# Changes to a nanobody designed against a Serratia pesticin domain protein

The target was the pesticin C-terminal domain-containing protein from Serratia.

Target sequence: MSEPTVERGKFTYDSEGNDSGKWNSRYLHWPEKHSGVTIGRGYDLKHRQREQVIRDLTGAGISQEKSELIAGGAKLTRDAARDFVRTHRGRVGEITIGQQILLFNRVYAEYERVAKRVYQRHAASESGYIPWDKLSSATREIITDMVYHGAAYIETYKSAARDNKEELINHIKENPRGDQKRRHDRINYLRNGK

Starting nanobody, numbered sequentially along the chain: EVQLVESGGGLVQPGGSLRLSCAASGFDFDLYALSWVRQAPGKGLEWVATIVFRFNSTDYVDSVQGRFTISRDNAKKSLYLQMNSLRAEDTAVYYCARGSWKYYDDVSAIDKRGQGTLVTVSS

In silico complex, binder last:
Amino acid sequence: MSEPTVERGKFTYDSEGNDSGKWNSRYLHWPEKHSGVTIGRGYDLKHRQREQVIRDLTGAGISQEKSELIAGGAKLTRDAARDFVRTHRGRVGEITIGQQILLFNRVYAEYERVAKRVYQRHAASESGYIPWDKLSSATREIITDMVYHGAAYIETYKSAARDNKEELINHIKENPRGDQKRRHDRINYLRNGK
Amino acid sequence: EVQLVESGGGLVQPGGSLRLSCAASGFDFDLYALSWVRQAPGKGLEWVATIVFRFNSTDYVDSVQGRFTISRDNAKKSLYLQMNSLRAEDTAVYYCARGSWKYYDDVSAIDKRGQGTLVTVSS
Repeated sequence: MSEPTVERGKFTYDSEGNDSGKWNSRYLHWPEKHSGVTIGRGYDLKHRQREQVIRDLTGAGISQEKSELIAGGAKLTRDAARDFVRTHRGRVGEITIGQQILLFNRVYAEYERVAKRVYQRHAASESGYIPWDKLSSATREIITDMVYHGAAYIETYKSAARDNKEELINHIKENPRGDQKRRHDRINYLRNGK
Repeated sequence: EVQLVESGGGLVQPGGSLRLSCAASGFDFDLYALSWVRQAPGKGLEWVATIVFRFNSTDYVDSVQGRFTISRDNAKKSLYLQMNSLRAEDTAVYYCARGSWKYYDDVSAIDKRGQGTLVTVSS
């Protein structure tokens, strides 16, 4: 069997964690105050039912036992999420790189479909509208990243409608949701991408 | 065209109850959170409660937890806030708002809100 690879959304995958040091996303983590219990590349449990978490994790090849331990963090927020991570990180241990990739591919595909739908809904009335499938890949990926991260506005989709990179870049600069590094990375990605 | 229209505000005595309504239209709910935010006289906006439709998930600011209940009616495309055990400090203009599924408790993340409905809690 071939090893799993990141199918689409490498920008988002890289932005949502790393594989080494104390910020290794393959352990339970709590990235910031708006997050729930998180594992992998942005798999946030805050809005997920325990049963859904178990299905997603076992679907990525994580054992039933480990999936049930992780799912104890479902729907936890703020201090409860932080405390769960602190007390369970050691017991849960890490997921493998392959498991992290499989989980990411599953979740990213879902958000990509949603990003396409909301883009079409909000951008189609714009003069010079370019359909989703005709947008540059960089523009599609950054819209999807902003949706994945929870950073998208209605104006995000409108700013992307003409595939004019500077319009979307200006929107990102003016609307500082999320962290500054990720905004900077999005801007650089738009400028350097196809 | 996104529309959010609040109703149901009024004058109520401390300890009383009130139910706010919001008629919502013009958008796909899957990515969005719908929230109630409020502005007390002379204060900034404060987040009160959120429902994330895709996950049927709710969250509340600590000061209203256990007293307020956010809910929805899918057929009517309506959002509700049942407010019980009302206190003087709950006096505010209440707004129905739409925003991020993640940053909903940050009022700077609101991308649309209605005109508001006034709730006054006073003896």

Every structure and binding effect described here was predicted by computation, not measured.

## Y32F + Y104N + D111P

The Y32F + Y104N + D111P mutant was a far poorer predicted binder than the starting design. Originally, binder Y104 had rested against target K46 and H47, and binder D111 against target Y153, while binder Y32 only grazed the surface. The mutant could not be placed reliably on the target, so contacts could not identify the damaging change.

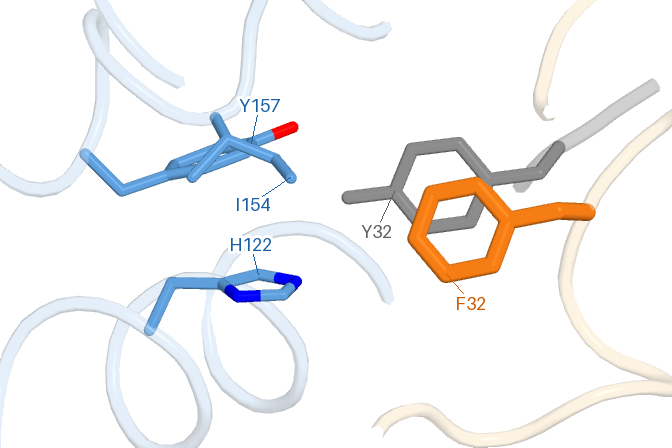
Y32F overlaid on the earlier pose, with the old side chain gray, the new one orange, and target H122, I154 and Y157 blue. Here and below, any dashes link polar atoms that lie close in one sampled model; the description keeps to bonds found in a majority of the models.

## Y32H + Y103Q + D105L

Predicted binding was weaker with Y32H + Y103Q + D105L than with the starting sequence. Binder Y103 had packed against target H34, G150 and R177 and hydrogen-bonded to H149, whereas glutamine retained only H34. Binder L105 traded a hydrogen bond to target H34 for packing, and position 32 remained peripheral. Losing the ring at 103 was a plausible cause, though not an isolated one.

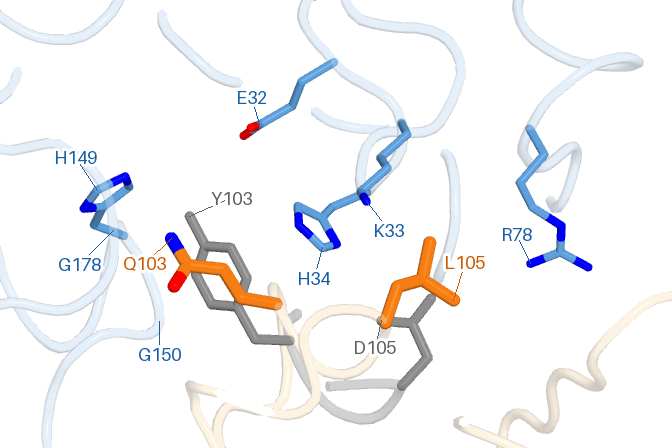
Y103Q and D105L near target K33, H34, R78, H149 and G150.

## D28Q + V52S + W101N

Combining D28Q + V52S + W101N made predicted binding much weaker, and no dependable pose emerged. In the starting design, binder D28 had formed a salt bridge with target R117, and binder V52 had touched target H47. Binder W101 had lain against target H47 and G150 while hydrogen-bonding to the V147 backbone. Asparagine probably could not span that site, although the other changes may also have contributed.

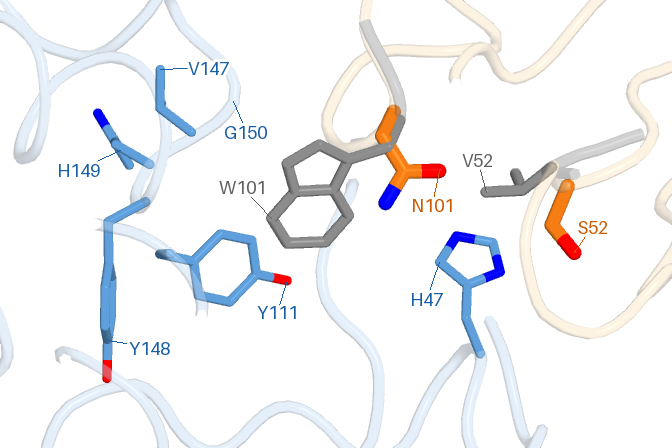
W101N and V52S overlaid on the earlier pose, with target H47, Y111, V147 and G150.

## R54M + Y103F

The R54M + Y103F mutant was a better predicted binder and became the current lead. Binder M54 gave up a salt bridge to target E110 but removed a positive charge near target R117. Binder F103 lost the hydrogen bond to target H149 yet kept a ring against H34 and G150, and binder W101 gained packing with target Y111. Either reduced repulsion or a better ring fit could have accounted for the gain.

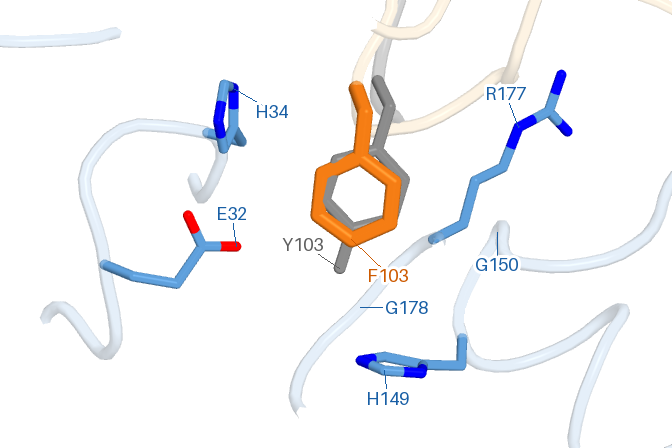
Y103F among target H34, H149, G150, R177 and G178.

## V52I + G99Y + F103L

Relative to the current lead, V52I + G99Y + F103L gave a far poorer predicted binder. Its position on the target was uncertain. Binder F103 had covered target H34, G150 and G178, binder V52 had met target H47, and binder G99 had skirted target R177. Removing the ring or crowding the CDR3 loop at its glycine might have disrupted this arrangement.

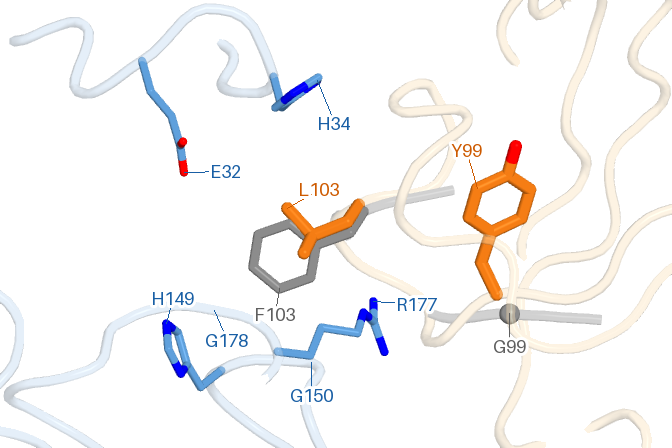
F103L and G99Y with target H34, G150, R177 and G178.

## L31I + V52N + F103Y

The changes L31I + V52N + F103Y weakened predicted binding. Binder I31 added contact with target V147, and the restored binder Y103 hydrogen-bonded to target E32 and H149, but binder N52 scarcely reached target H47. The new hydrogen bonds brought no net benefit in this combination, perhaps because polar groups must shed water to form them, or because packing at 52 mattered more.

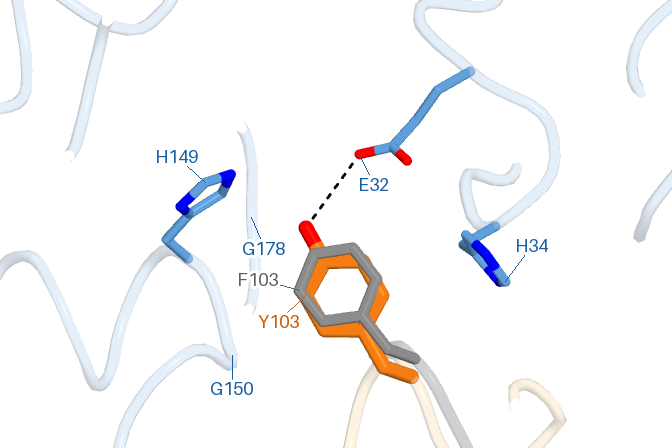
F103Y beside target E32, H34, H149, G150 and G178.

## S100H

On its own, S100H produced a far poorer predicted binder. Histidine preserved the serine's hydrogen bond to the target G150 backbone and its contact with R177. The binder's CDR1 gained contacts, but binder V52 and W101 lost packing against target H47, and binder R98 lost target I154. The larger side chain appeared to disturb the seating of the surrounding loops.

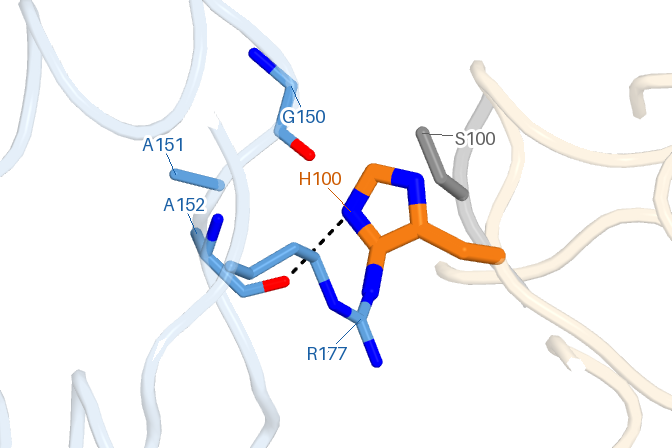
S100H next to target G150, A151, A152 and R177.

## L31F + G99L + D106E

Predicted binding was much weaker for L31F + G99L + D106E, which yielded no trustworthy pose. In the current lead, binder L31 contacted target V118, while binder G99 and D106 only brushed target R177 and H34, respectively. As with G99Y, a bulky replacement for glycine may have hindered the loop's conformation, but neither change was tested alone.

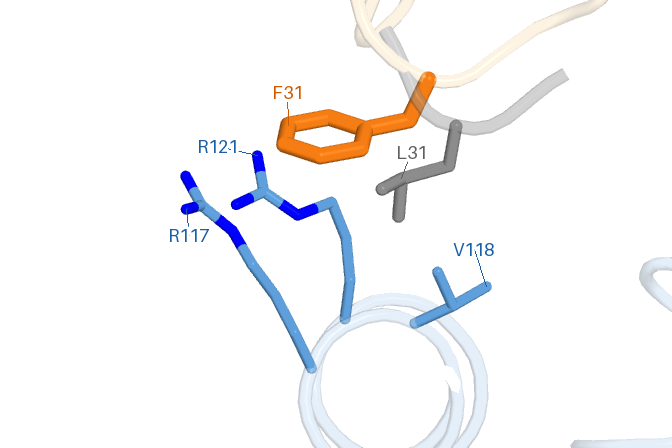
L31F with target R117, V118 and R121.

## D30E

The D30E change left predicted binding essentially unchanged and was not adopted at this step. Binder D30 had made only marginal contact with target R117, and the longer glutamate formed a salt bridge with it. Competition from water and the cost of ordering a flexible side chain may have offset that attraction.

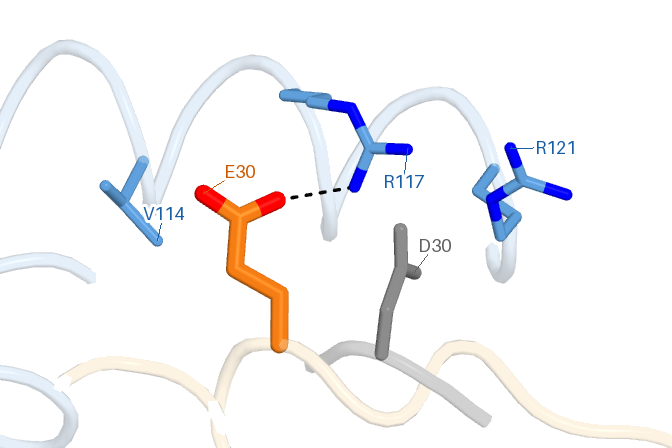
D30E near target V114, R117 and R121.

## L31Q + S100W

With L31Q + S100W, the nanobody was a far poorer predicted binder. The pose shifted, and binder residue 31 moved from target V118 to Y153 and Y157. Binder W100 kept the bond to the target G150 backbone, but binder K102 lost its salt bridge to target E32. As with S100H, binder V52 and R98 lost their packing, again suggesting limited room at 100.

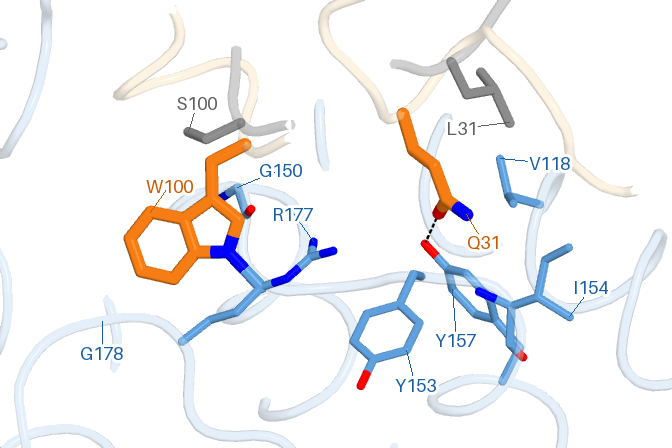
L31Q and S100W, with the old binder overlaid on the new pose, near target V118, G150, Y153, Y157 and R177.

## F29D

The single change F29D strengthened predicted binding and joined M54 and F103 in the current lead. Neither residue at binder position 29 contacted the target consistently, and packing was lost between binder V52 and target H47 and between binder Y104 and target K46. The contacts therefore did not explain the gain. An altered CDR1 shape or longer-range attraction to the target's arginines was possible.

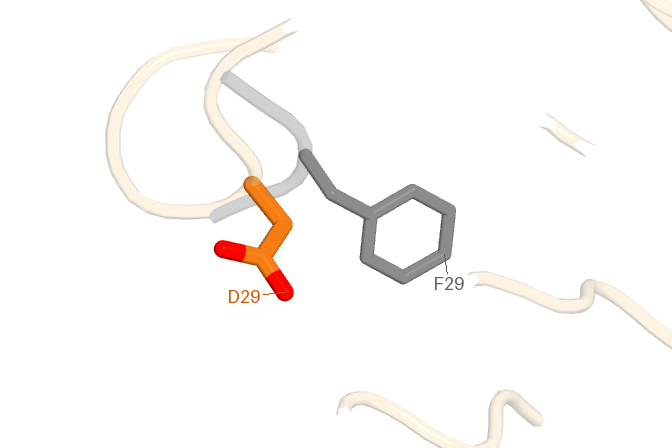
F29D, with no target residue close enough to be drawn.

## F55E + S57R

The F55E + S57R mutant showed much weaker predicted binding than the current lead. Binder E55 still touched target H47, but the hydrogen bonds from binder S57 to target H47 and K75 disappeared. Arginine instead bonded to the backbone of target K46 and lay against K46 and K75. Placing a positive charge among these lysines was probably unfavorable, although losing the ring at 55 could also have mattered.

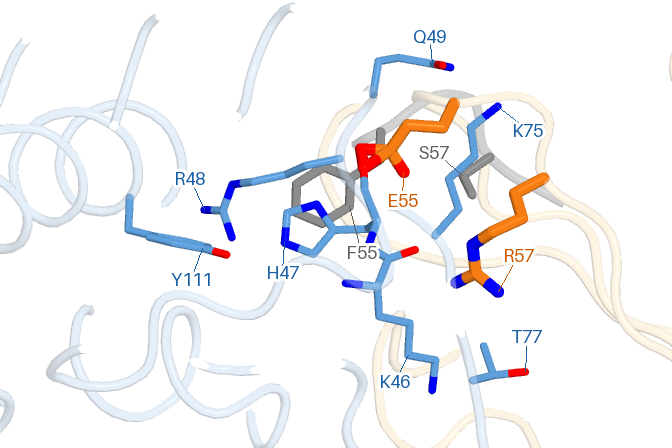
S57R and F55E beside target K46, H47, R48 and K75.

## Y104L + D106K + D111L

A far poorer predicted binder resulted from Y104L + D106K + D111L. Binder L104 lost the tyrosine's contacts with target K46 and H47, and binder L111 stayed against target Y153 but forfeited the salt bridge to R177. Binder K106 gained packing with target H34, while binder K102 lost its hold on target E32 and H34. Removing acidic and hydrogen-bonding groups likely suited this basic surface poorly.

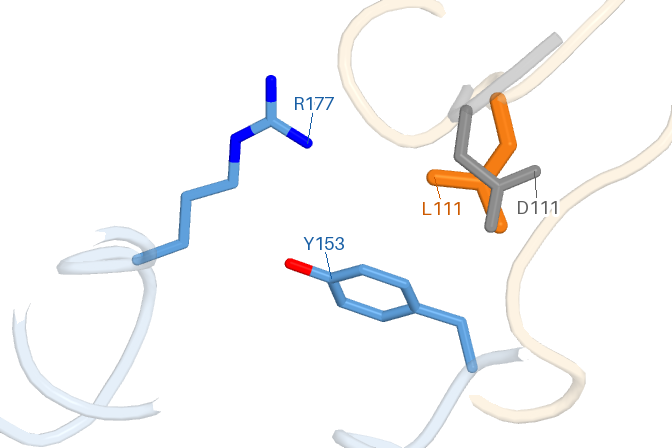
D111L with target Y153 and R177.

## F55Y + W101T

Predicted binding became weaker with F55Y + W101T. Binder Y55 kept its contact with target H47 and added a hydrogen bond to Y111. Binder T101 made only a backbone hydrogen bond to target H47, whereas tryptophan had packed against H47, Y111 and G150 and bonded to the V147 backbone. The missing indole was the likelier cause.

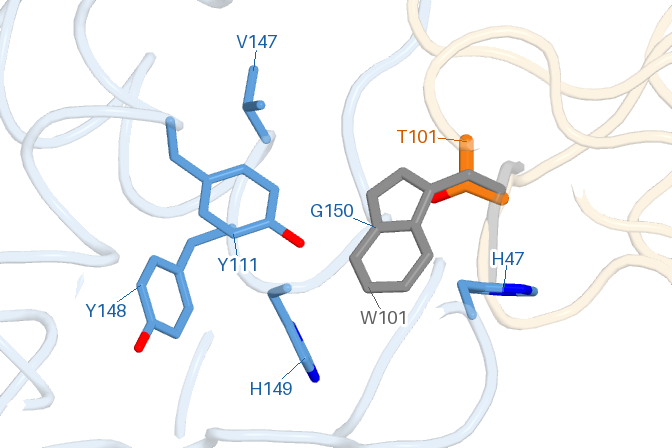
W101T among target H47, Y111, V147 and G150.

## L31V + M54L + F103D

The L31V + M54L + F103D mutant was a poorer predicted binder. Binder V31 and L54 still found hydrophobic partners in target V118 and V114, respectively. Binder D103, however, lost the ring's broad packing around target H34, H149 and G150 and brought a negative charge near target E32. That mismatch offered the simplest explanation.

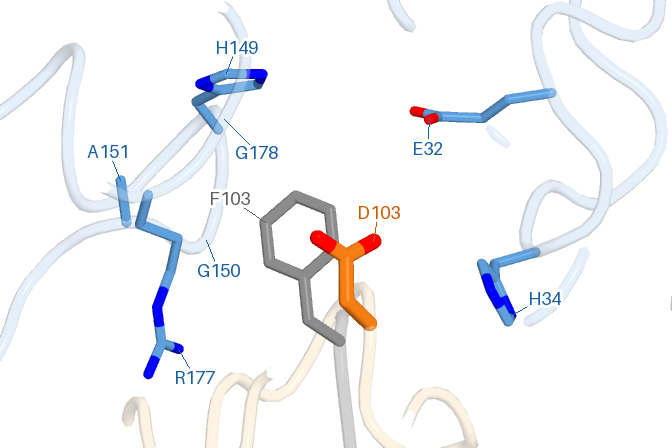
F103D near target E32, H34, H149, G150 and R177.

## K102R + F103G

Together, K102R + F103G made predicted binding much weaker. Binder residue 102 switched its salt bridge from target E32 to E16 and bonded to the Y148 backbone, while binder G103 hardly touched target H34. The arginine's new contacts apparently could not make up for the missing ring, and glycine may also have loosened the loop.

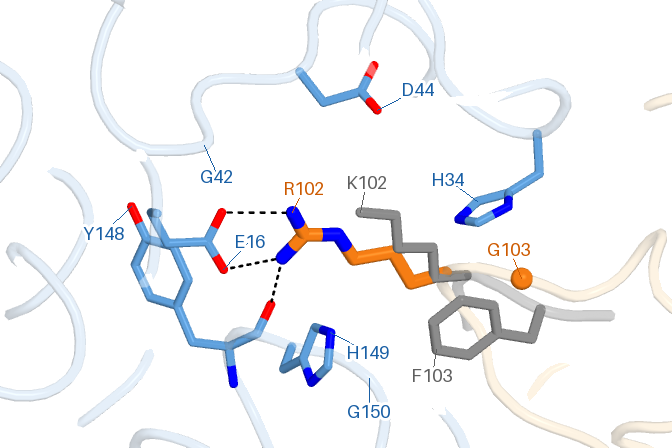
K102R and F103G with target E16, H34, Y148, H149 and G150.

## D30E + Y32A + Y104N

The D30E + Y32A + Y104N mutant was a better predicted binder and replaced the current lead. Binder E30 kept the salt bridge to target R117, added another to R121 and packed against V114. Binder N104 hydrogen-bonded to target K46 and H47. Binder A32 made no lasting contact, and binder D29 now reached target V118, although binder K102 lost its bridge to target E32. Since D30E alone had been neutral, the gain probably depended on the accompanying changes or on the earlier F29D.

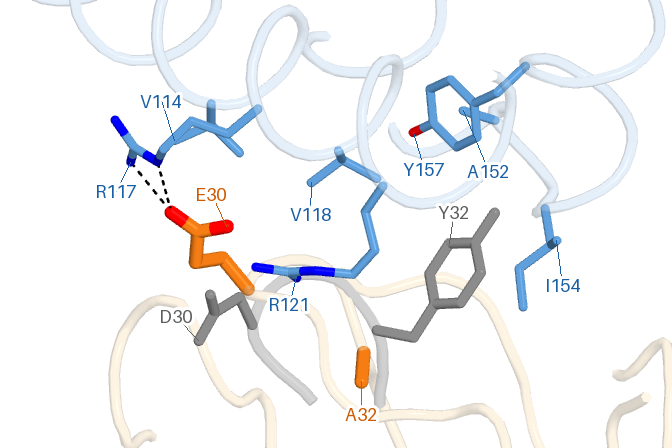
D30E and Y32A near target V114, R117, R121, I154 and Y157.

## F29D + D30E + Y32A + R54M + Y103F + Y104N

The best design overall carried F29D + D30E + Y32A + R54M + Y103F + Y104N. It was a far better predicted binder than the starting nanobody, and its interface was modelled with confidence.

Final sequence: EVQLVESGGGLVQPGGSLRLSCAASGFDDELAALSWVRQAPGKGLEWVATIVFMFNSTDYVDSVQGRFTISRDNAKKSLYLQMNSLRAEDTAVYYCARGSWKFNDDVSAIDKRGQGTLVTVSS

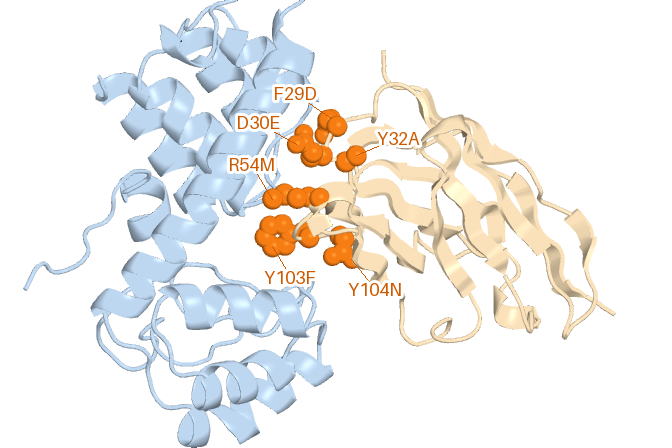
The final complex, with the target pale blue, the binder pale orange, and side chains differing from the start as orange spheres.

## What the predictions favored

In CDR3, the predictions favored tryptophan at binder position 101, spanning target H47, Y111 and G150, and phenylalanine at 103, against target H34 and H149. Both preferences were inferred from combined changes. Around these rings, the best design had a small serine at 100, a hydrogen-bonding residue at 104, and aspartates at 105 and 111 paired with target R78 and R177, respectively.

In CDR1, acidic residues at 29 and 30 suited the target helix bearing R117 and R121, while binder L31 covered target V114, V118 and V147. In CDR2, the favored arrangement placed uncharged M54 against that helix, binder V52, F55 and S57 around target H47, and binder D59 opposite target R78.

The predictions disfavored bulk at binder position 100 most clearly. Combined changes also argued against enlarging G99, removing the rings at 101 or 103, replacing D111, and putting arginine at 54 or 57 near the target's positive charges. An extra hydrogen bond or salt bridge did not by itself ensure stronger predicted binding.